The target is the ribonuclease P protein component from an unclassified Parcubacteria group organism.

Target sequence: MPVKLGRISRQKDFDRIWRQGKTWRNKFFVLRLLMNDLPHVRLAVVVSNKISRKAVVRNRLRRQTKEILRQALSDSAKGCDLVFIGQPSLVGGDFLEIKEAVVDLLKKSDV

Starting nanobody, numbered sequentially along the chain: DVQLQASGGGSVQAGGSLRLSCVASQNLPSDWLLGWYRQVPGSQRERVALIADKNTLYAGSVEGRFTISRDNAKNSIYLQMNNLKPEDSAVYYCRALGSGDYWGQGTQVTVSS

Folding the sequences together gives this model.
């Protein structure tokens, strides 16, 4: 069963995550993580123009990453805000490489 | 907890074939990342082949020679290794990665010239 993932949308929540969050990184992503008081995980996946100028590519990478996260967090009930920020090498990444990188970051950050 | 049991390793001459098997103790979701990695003494484990749902990925050094596959009814993952070379000699480990991260115990593959 897929876990309910909230969306990080308010600027004040992003500001708090940047100010107070912890950071992990690998070849494909930077992860910012901050615990929240909600009964669920909230998520943002950032793929900027620096990664690709093509919107269709950025949207595909965001969707792939969100789907991987939705499945990987399916049994998690911990309330945290997660921001995944794509790094330049992401554009050349195969879907399974991206999946490996996402799940490895979740493991490293103990989510 | 998932237990993974790897088997099928052995000794073979260059150009030969082997089929590795990895049996999971329970059914694994189809979207988990399953795969084979290998390790030569003194080196880090390296990715050999991955499978999740209908997607596969191979290391460049094995592409065209190795095939990963999955049998959900048997909770098993396979690695068909054809045209084996001495540089393929290693301990091969299966892995299941999803909401957890599980490794098999390894199976030795030795390819003689």
């Amino acid at each position: 069963m897929p876990v309910k993932l909230g969306r990080i949308s308010r600027q004040k929540d992003f500001d708090r995550i940047w100010r107070q969050g912890k950071t992990w990184r690998n070849k494909f992503f930077v992860l910012r993580l901050l615990m929240n008081d909600l009964p669920h995980v909230r998520l943002a996946v950032v793929v900027s123009n620096k990664i690709s100028r093509k919107a269709v590519v950025r949207n595909r990478l965001r969707r792939q990453t969100k789907e991987i996260l939705r499945q990987a967090l399916s049994d998690s009930a911990k309330g945290c805000d997660l921001v995944f920020i794509g790094q330049p090498s992401l554009v050349g990444g195969d879907f399974l490489e991206i999946k490996e990188a996402v799940v490895d970051l979740l493991k490293k950050s103990d989510v | 907890d998932v237990q993974l049991q790897a088997s099928g390793g052995g000794s073979v001459q260059a150009g030969g074939s082997l089929r590795l098997s990895c049996v999971a103790s329970q059914n694994l979701p189809s979207d988990w990342l399953l795969g084979w990695y290998r390790q030569v003494p003194g080196s880090q484990r390296e990715r050999v082949a991955l499978i999740a749902d209908k997607n596969t990925l191979y290391a460049g050094s094995v592409e065209g020679r190795f095939t990963i596959s999955r049998d959900n009814a048997k909770n098993s993952i396979y690695l068909q290794m054809n045209n084996l070379k001495p540089e393929d000699s290693a301990v091969y480990y299966c892995r299941a990665l999803g909401s957890g991260d599980y490794w098999g115990q390894g199976t030795q593959v030795t390819v003689s010239s």

All structures and effects described here are computed, and none rests on a binding measurement.

Problem: The first candidate is A52E/S99K. The binder's A52, in CDR2, rests against target K99, while its S99, in CDR3, only grazes target A72 and D75. What do these replacements do?

Solution: The pair is computed to be favorable and becomes the best design so far. E52 packs against target L96 and forms a salt bridge with target K99, whereas the binder's new lysine finds no steady partner. The charge pairing is the likelier cause, though neither replacement is tested alone.

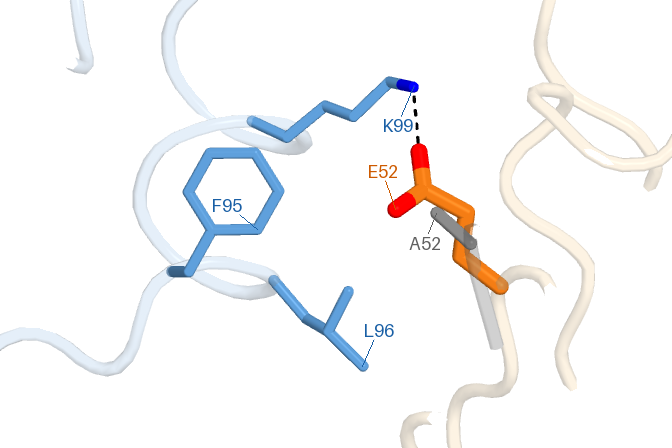
A52E near target F95, L96 and K99, with the old side chain gray, the new one orange and target residues blue. In every panel, a dashed line is a polar contact in that particular model; only those that persist from model to model count as bonds in the text.

Problem: The binder's R95, in CDR3, forms salt bridges with target E100 and D104. How does R95N fare?

Solution: Predicted affinity decreases sharply, and no reliable binding arrangement emerges. Asparagine is short and neutral, so it probably can neither reach nor offset these acidic helix residues.

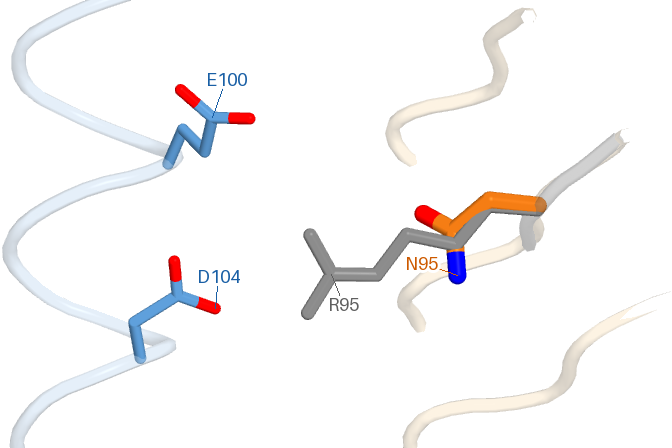
R95N, laid onto the earlier design's pose, with target E100 and D104.

Problem: The binder's E52 touches target L96 and pairs with target K99. What happens with E52F?

Solution: This candidate is predicted to bind far worse, and its placement becomes uncertain. The salt bridge is no longer possible, but alanine managed without it, so the bulky ring is probably part of the trouble.

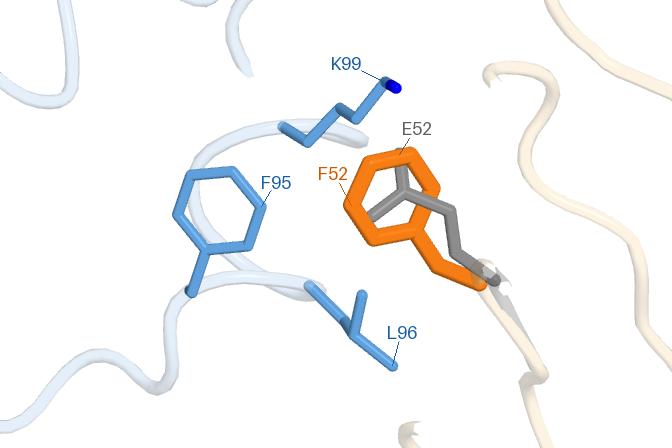
E52F, laid onto the earlier design's pose, with target F95, L96 and K99.

Problem: In CDR1, the binder's L33 lies against target L96 and E100. What is the effect of L33D?

Solution: The predicted effect is strongly negative, with no dependable model of the complex. Aspartate likely gives up nonpolar packing while bringing a negative charge next to target E100.

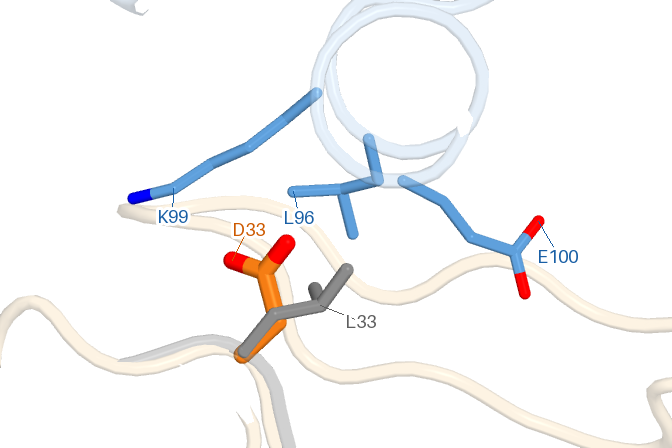
L33D, laid onto the earlier design's pose, with target L96, K99 and E100.

Problem: The next candidate is E52R/L57H, both in CDR2. E52 contacts target L96 and K99, and L57 covers target D94, L96 and E97. How does it compare?

Solution: It is computed to be highly unfavorable, and the binder has no clear position on the target. Arginine may repel target K99, and histidine may pack less well than leucine, but their effects cannot be separated.

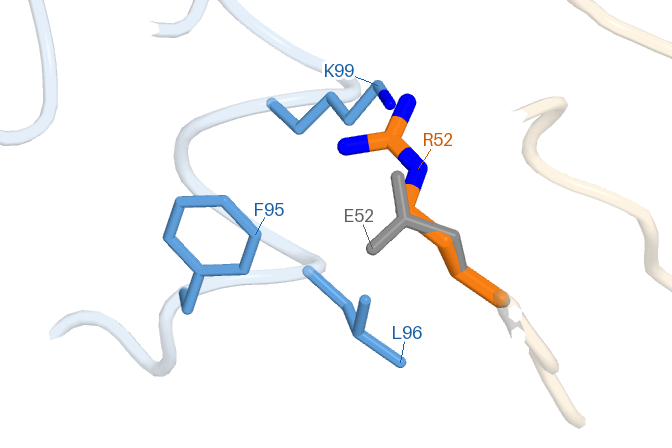
E52R, laid onto the earlier design's pose, with target D94, F95, L96 and K99 region represented by F95, L96 and K99.

Problem: The binder's D31, in CDR1, makes a backbone hydrogen bond to target K99, and G98, in CDR3, just brushes target V103. What does D31Y/G98M bring?

Solution: Predicted affinity increases greatly, making this the best design so far. Y31 keeps the backbone bond and adds packing against target Q71. M98 spreads across target Q71, A72, K99 and V103, and makes a backbone hydrogen bond to target K107. The binder's K99 now contacts target A72 and forms a salt bridge with D75. Flexible methionine plausibly fills space that glycine left empty, though this candidate alone cannot assign the credit.

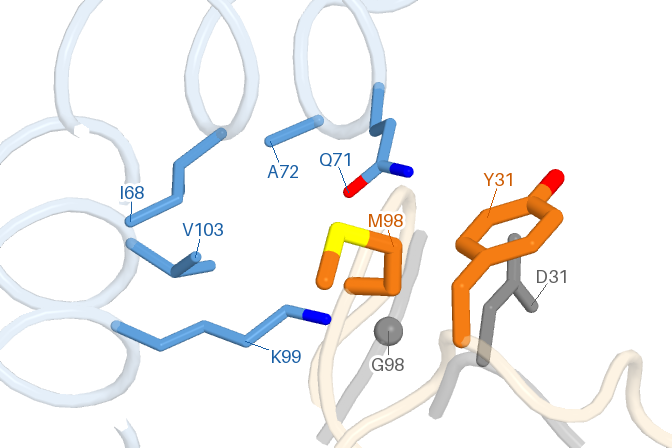
G98M and D31Y with target I68, Q71, A72, K99 and V103.

Problem: The binder's K99 now packs against target Q71 and A72, pairs with D75 and makes a backbone hydrogen bond to K107. What follows from reverting it with K99S?

Solution: Predicted binding is about the same, and the best design so far keeps its lysine. Serine retains only the backbone bond. The lysine's side-chain contacts apparently add little, perhaps because a salt bridge to a loop stays exposed to water.

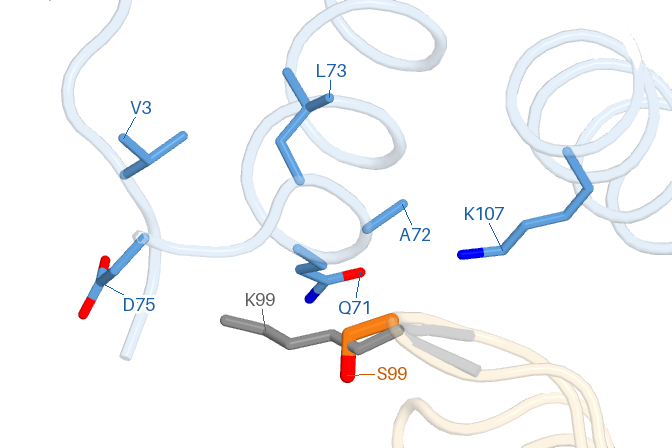
K99S with target V3, Q71, A72, L73, D75 and K107.

Problem: The binder's L50, in CDR2, sits against target L96. How does L50F do?

Solution: The predicted effect is negative. F50 touches target L96 and E100, and the binder's L97 also reaches E100, but the binder's K99 loses its links to target D75 and K107. The larger ring may shift how the whole nanobody sits.

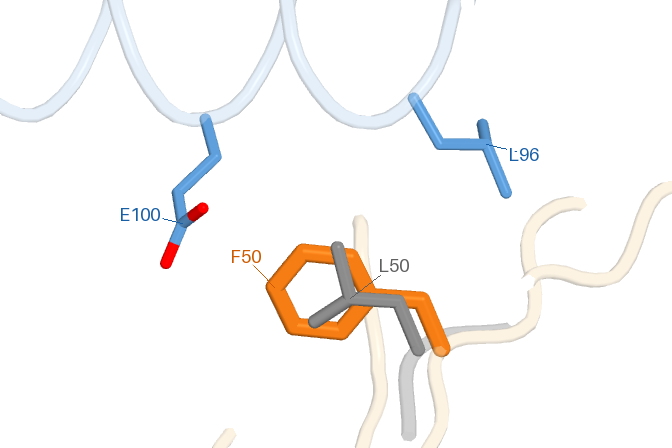
L50F with target L96 and E100.

Problem: R95K/M98I changes CDR3. R95 pairs with target E100 and D104, while M98 contacts target Q71, A72, K99, V103 and K107. What is the result?

Solution: The candidate is predicted to bind much worse. K95 holds no steady contact, and I98 only skims target V103. Neighboring contacts rearrange, and a new salt bridge from the binder's D101 to target K107 does not compensate. Lysine may lack arginine's reach and hydrogen-bonding geometry, and branched isoleucine may fit poorly; either could be responsible.

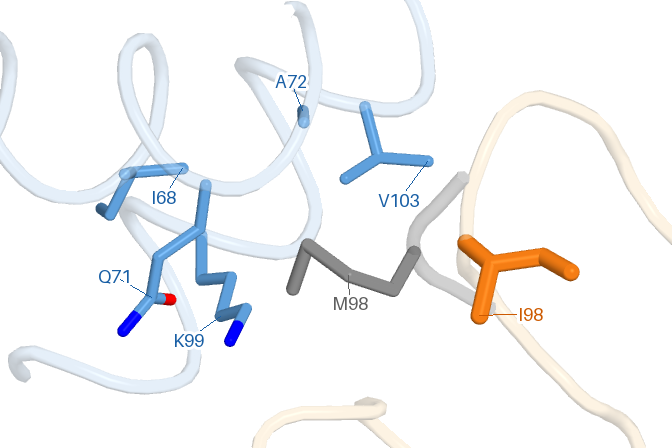
M98I with target I68, Q71, A72, K99 and V103.

Problem: The binder's L57 rests on target D94, L96 and E97, and R95 pairs with target E100 and D104. What about L57D/R95K?

Solution: Predicted affinity decreases steeply, leaving no trustworthy binding arrangement. Aspartate would face the acidic D94 and E97 of the target, a likely repulsion on top of any cost from losing the arginine.

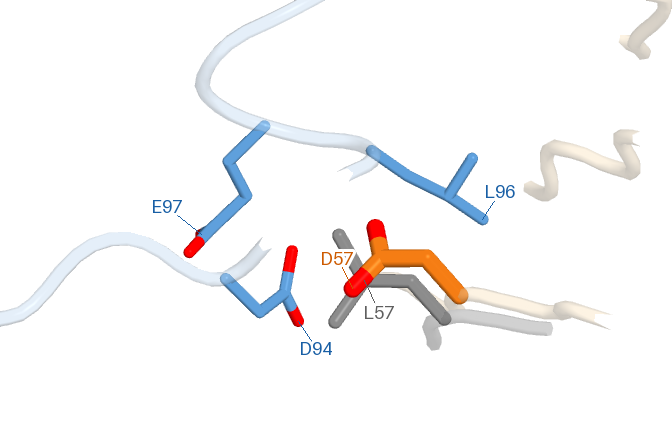
L57D with target D94, L96 and E97.

Problem: The binder's L33 contacts target L96, K99 and E100, and L57 contacts target D94, L96 and E97. How does L33E/L57R perform?

Solution: The combination is computed to be very unfavorable, and the modelled complex is unreliable. Each new charge has an opposite charge nearby, but both leucines around target L96 are gone, and E33 would sit close to target E100. Nonpolar packing seems to matter more here than possible charge pairs.

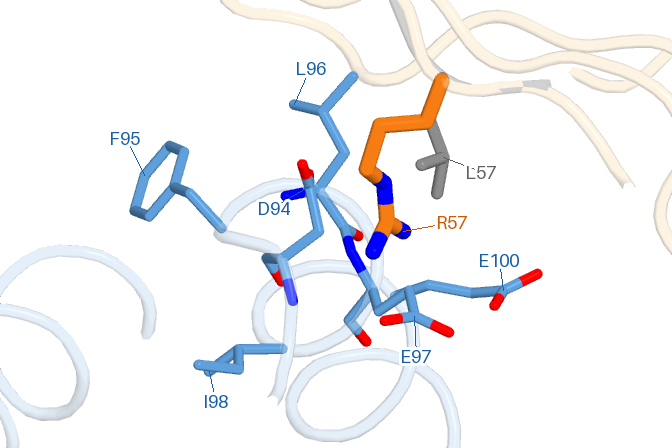
L57R, laid onto the earlier design's pose, with target D94, F95, L96, E97, I98 and E100.

Problem: The binder's Y31 touches target Q71 and makes a backbone hydrogen bond to target K99. What does the reversion Y31D do?

Solution: The predicted effect is essentially neutral, so Y31 stays. Aspartate keeps the backbone bond, while the Q71 contact and the packing of M98 on target V103 disappear. This candidate carries G98M without D31Y, which points to methionine as the main source of that pair's gain.

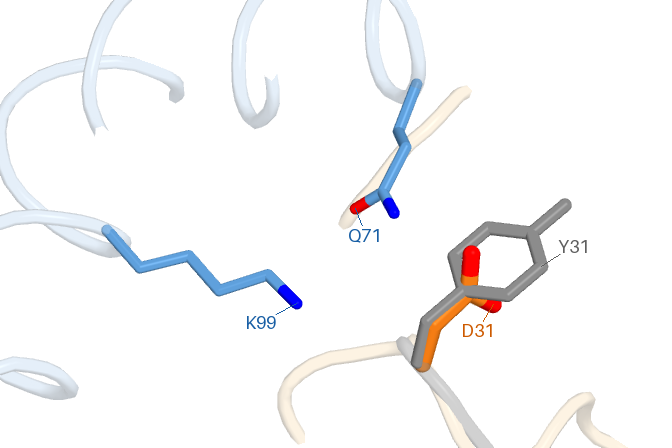
Y31D with target Q71 and K99.

Problem: In CDR3, the binder's L97 packs against target V103 and K107. What comes of L97A?

Solution: This candidate is predicted to bind better and becomes the best design so far. A97 hardly reaches target V103. Other contacts vanish too: binder L33 with target L96, binder M98 with target V103, and the backbone bond from binder K99 to target K107. These losses do not explain the gain; relief of crowding is only a guess.

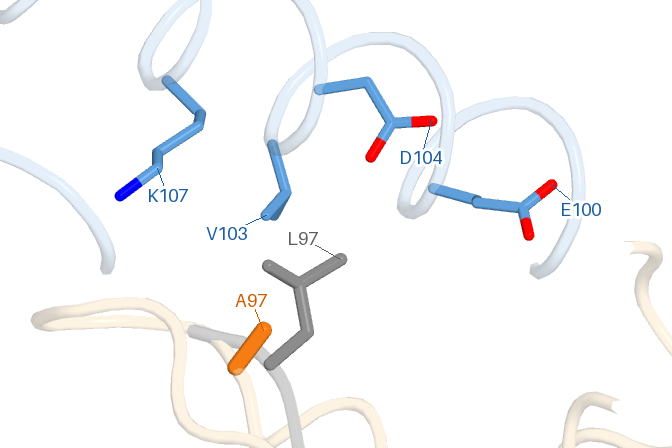
L97A with target E100, V103, D104 and K107.

Problem: The binder's L57 still lies over target D94, L96 and E97, and R95 now pairs with target D104 alone. How does L57T/R95T fare?

Solution: The predicted effect is heavily negative, with no convincing placement of the binder. Threonine offers less nonpolar surface than leucine and none of arginine's charge, so both replacements may contribute.

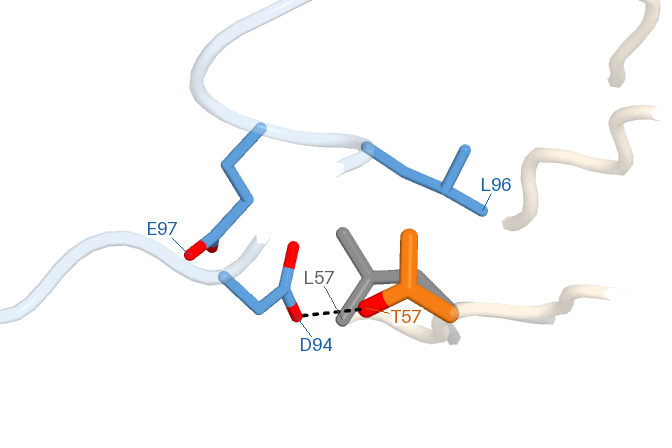
L57T with target D94, L96 and E97.

Problem: The binder's E52 packs against target L96 and K99, forming a salt bridge with the latter, and M98 lies on target Q71, A72 and K99. What happens with E52G/M98G?

Solution: Predicted affinity is roughly unchanged, and the best design so far stands. G52 only grazes target L96, and G98 only grazes target Q71 and A72. The binder's L33 gains contact with target V103, and its K99 trades packing on target A72 for a hydrogen bond to the backbone of L73. Its D101 moves away from the like-charged target D104, while R95 approaches target K107. This resettling may offset the losses, so the value of E52 and M98 appears to depend on their surroundings.

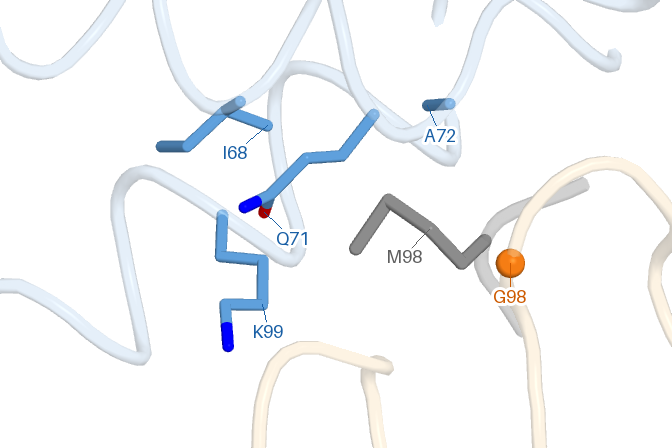
M98G with target I68, Q71, A72 and K99.

Problem: The binder's L50 contacts target L96 and E100, and E52 contacts target L96 and K99. What is the effect of L50I/E52M?

Solution: Predicted affinity decreases markedly, and the binder's position is again uncertain. Methionine, like phenylalanine, brings bulk to position 52 without a charge to match target K99. Isoleucine's branching may also disturb position 50, but neither replacement is isolated.

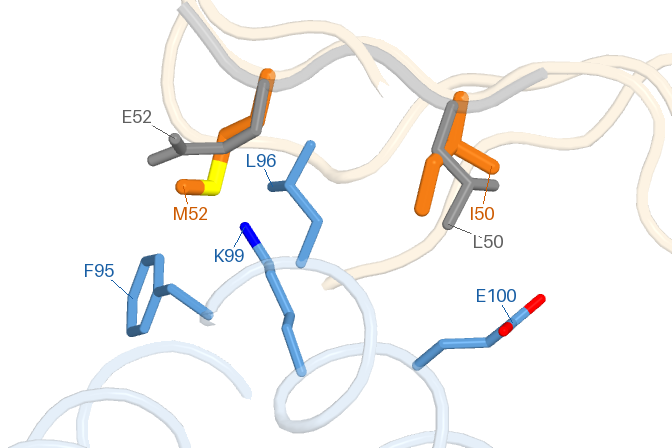
E52M and L50I with target F95, L96, K99 and E100.

The best design overall carries D31Y/A52E/L97A/G98M/S99K. It is predicted to bind far better than the start, with a confidently modelled interface.

Final sequence: DVQLQASGGGSVQAGGSLRLSCVASQNLPSYWLLGWYRQVPGSQRERVALIEDKNTLYAGSVEGRFTISRDNAKNSIYLQMNNLKPEDSAVYYCRAAMKGDYWGQGTQVTVSS

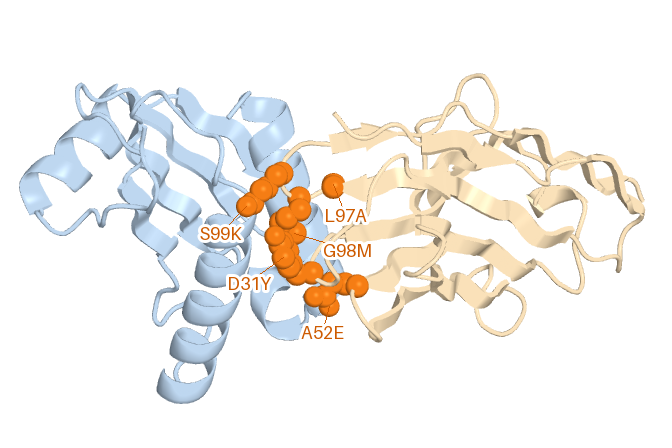
The whole final complex, with the target pale blue, the binder pale orange and side chains that differ from the start as orange spheres.

The predictions favor a binder that covers the target helix bearing L96 to D104 with a mix of nonpolar packing and complementary charge. Leucines at binder positions 33, 50 and 57 cover the region around target L96 and E100, and arginine at 95 pairs with target D104. Framework R47 forms salt bridges with target E97 and E100, and Y37 hydrogen-bonds to E100, although neither binder residue is varied here.

At binder position 52, the predictions favor glutamate facing target K99, with very small residues apparently tolerated. Alanine is preferred to leucine at 97. Methionine at 98 helps by reaching toward target Q71 and A72, though it is dispensable in one altered background. The side chains at binder positions 31 and 99 seem to matter little.

The predictions argue against acidic residues at binder position 33, a ring at 50, and large neutral or positive side chains at 52. Every candidate that replaces R95, even with lysine, or puts a polar or charged residue at 57 also fares much worse, though the evidence for 57 comes only from combined replacements.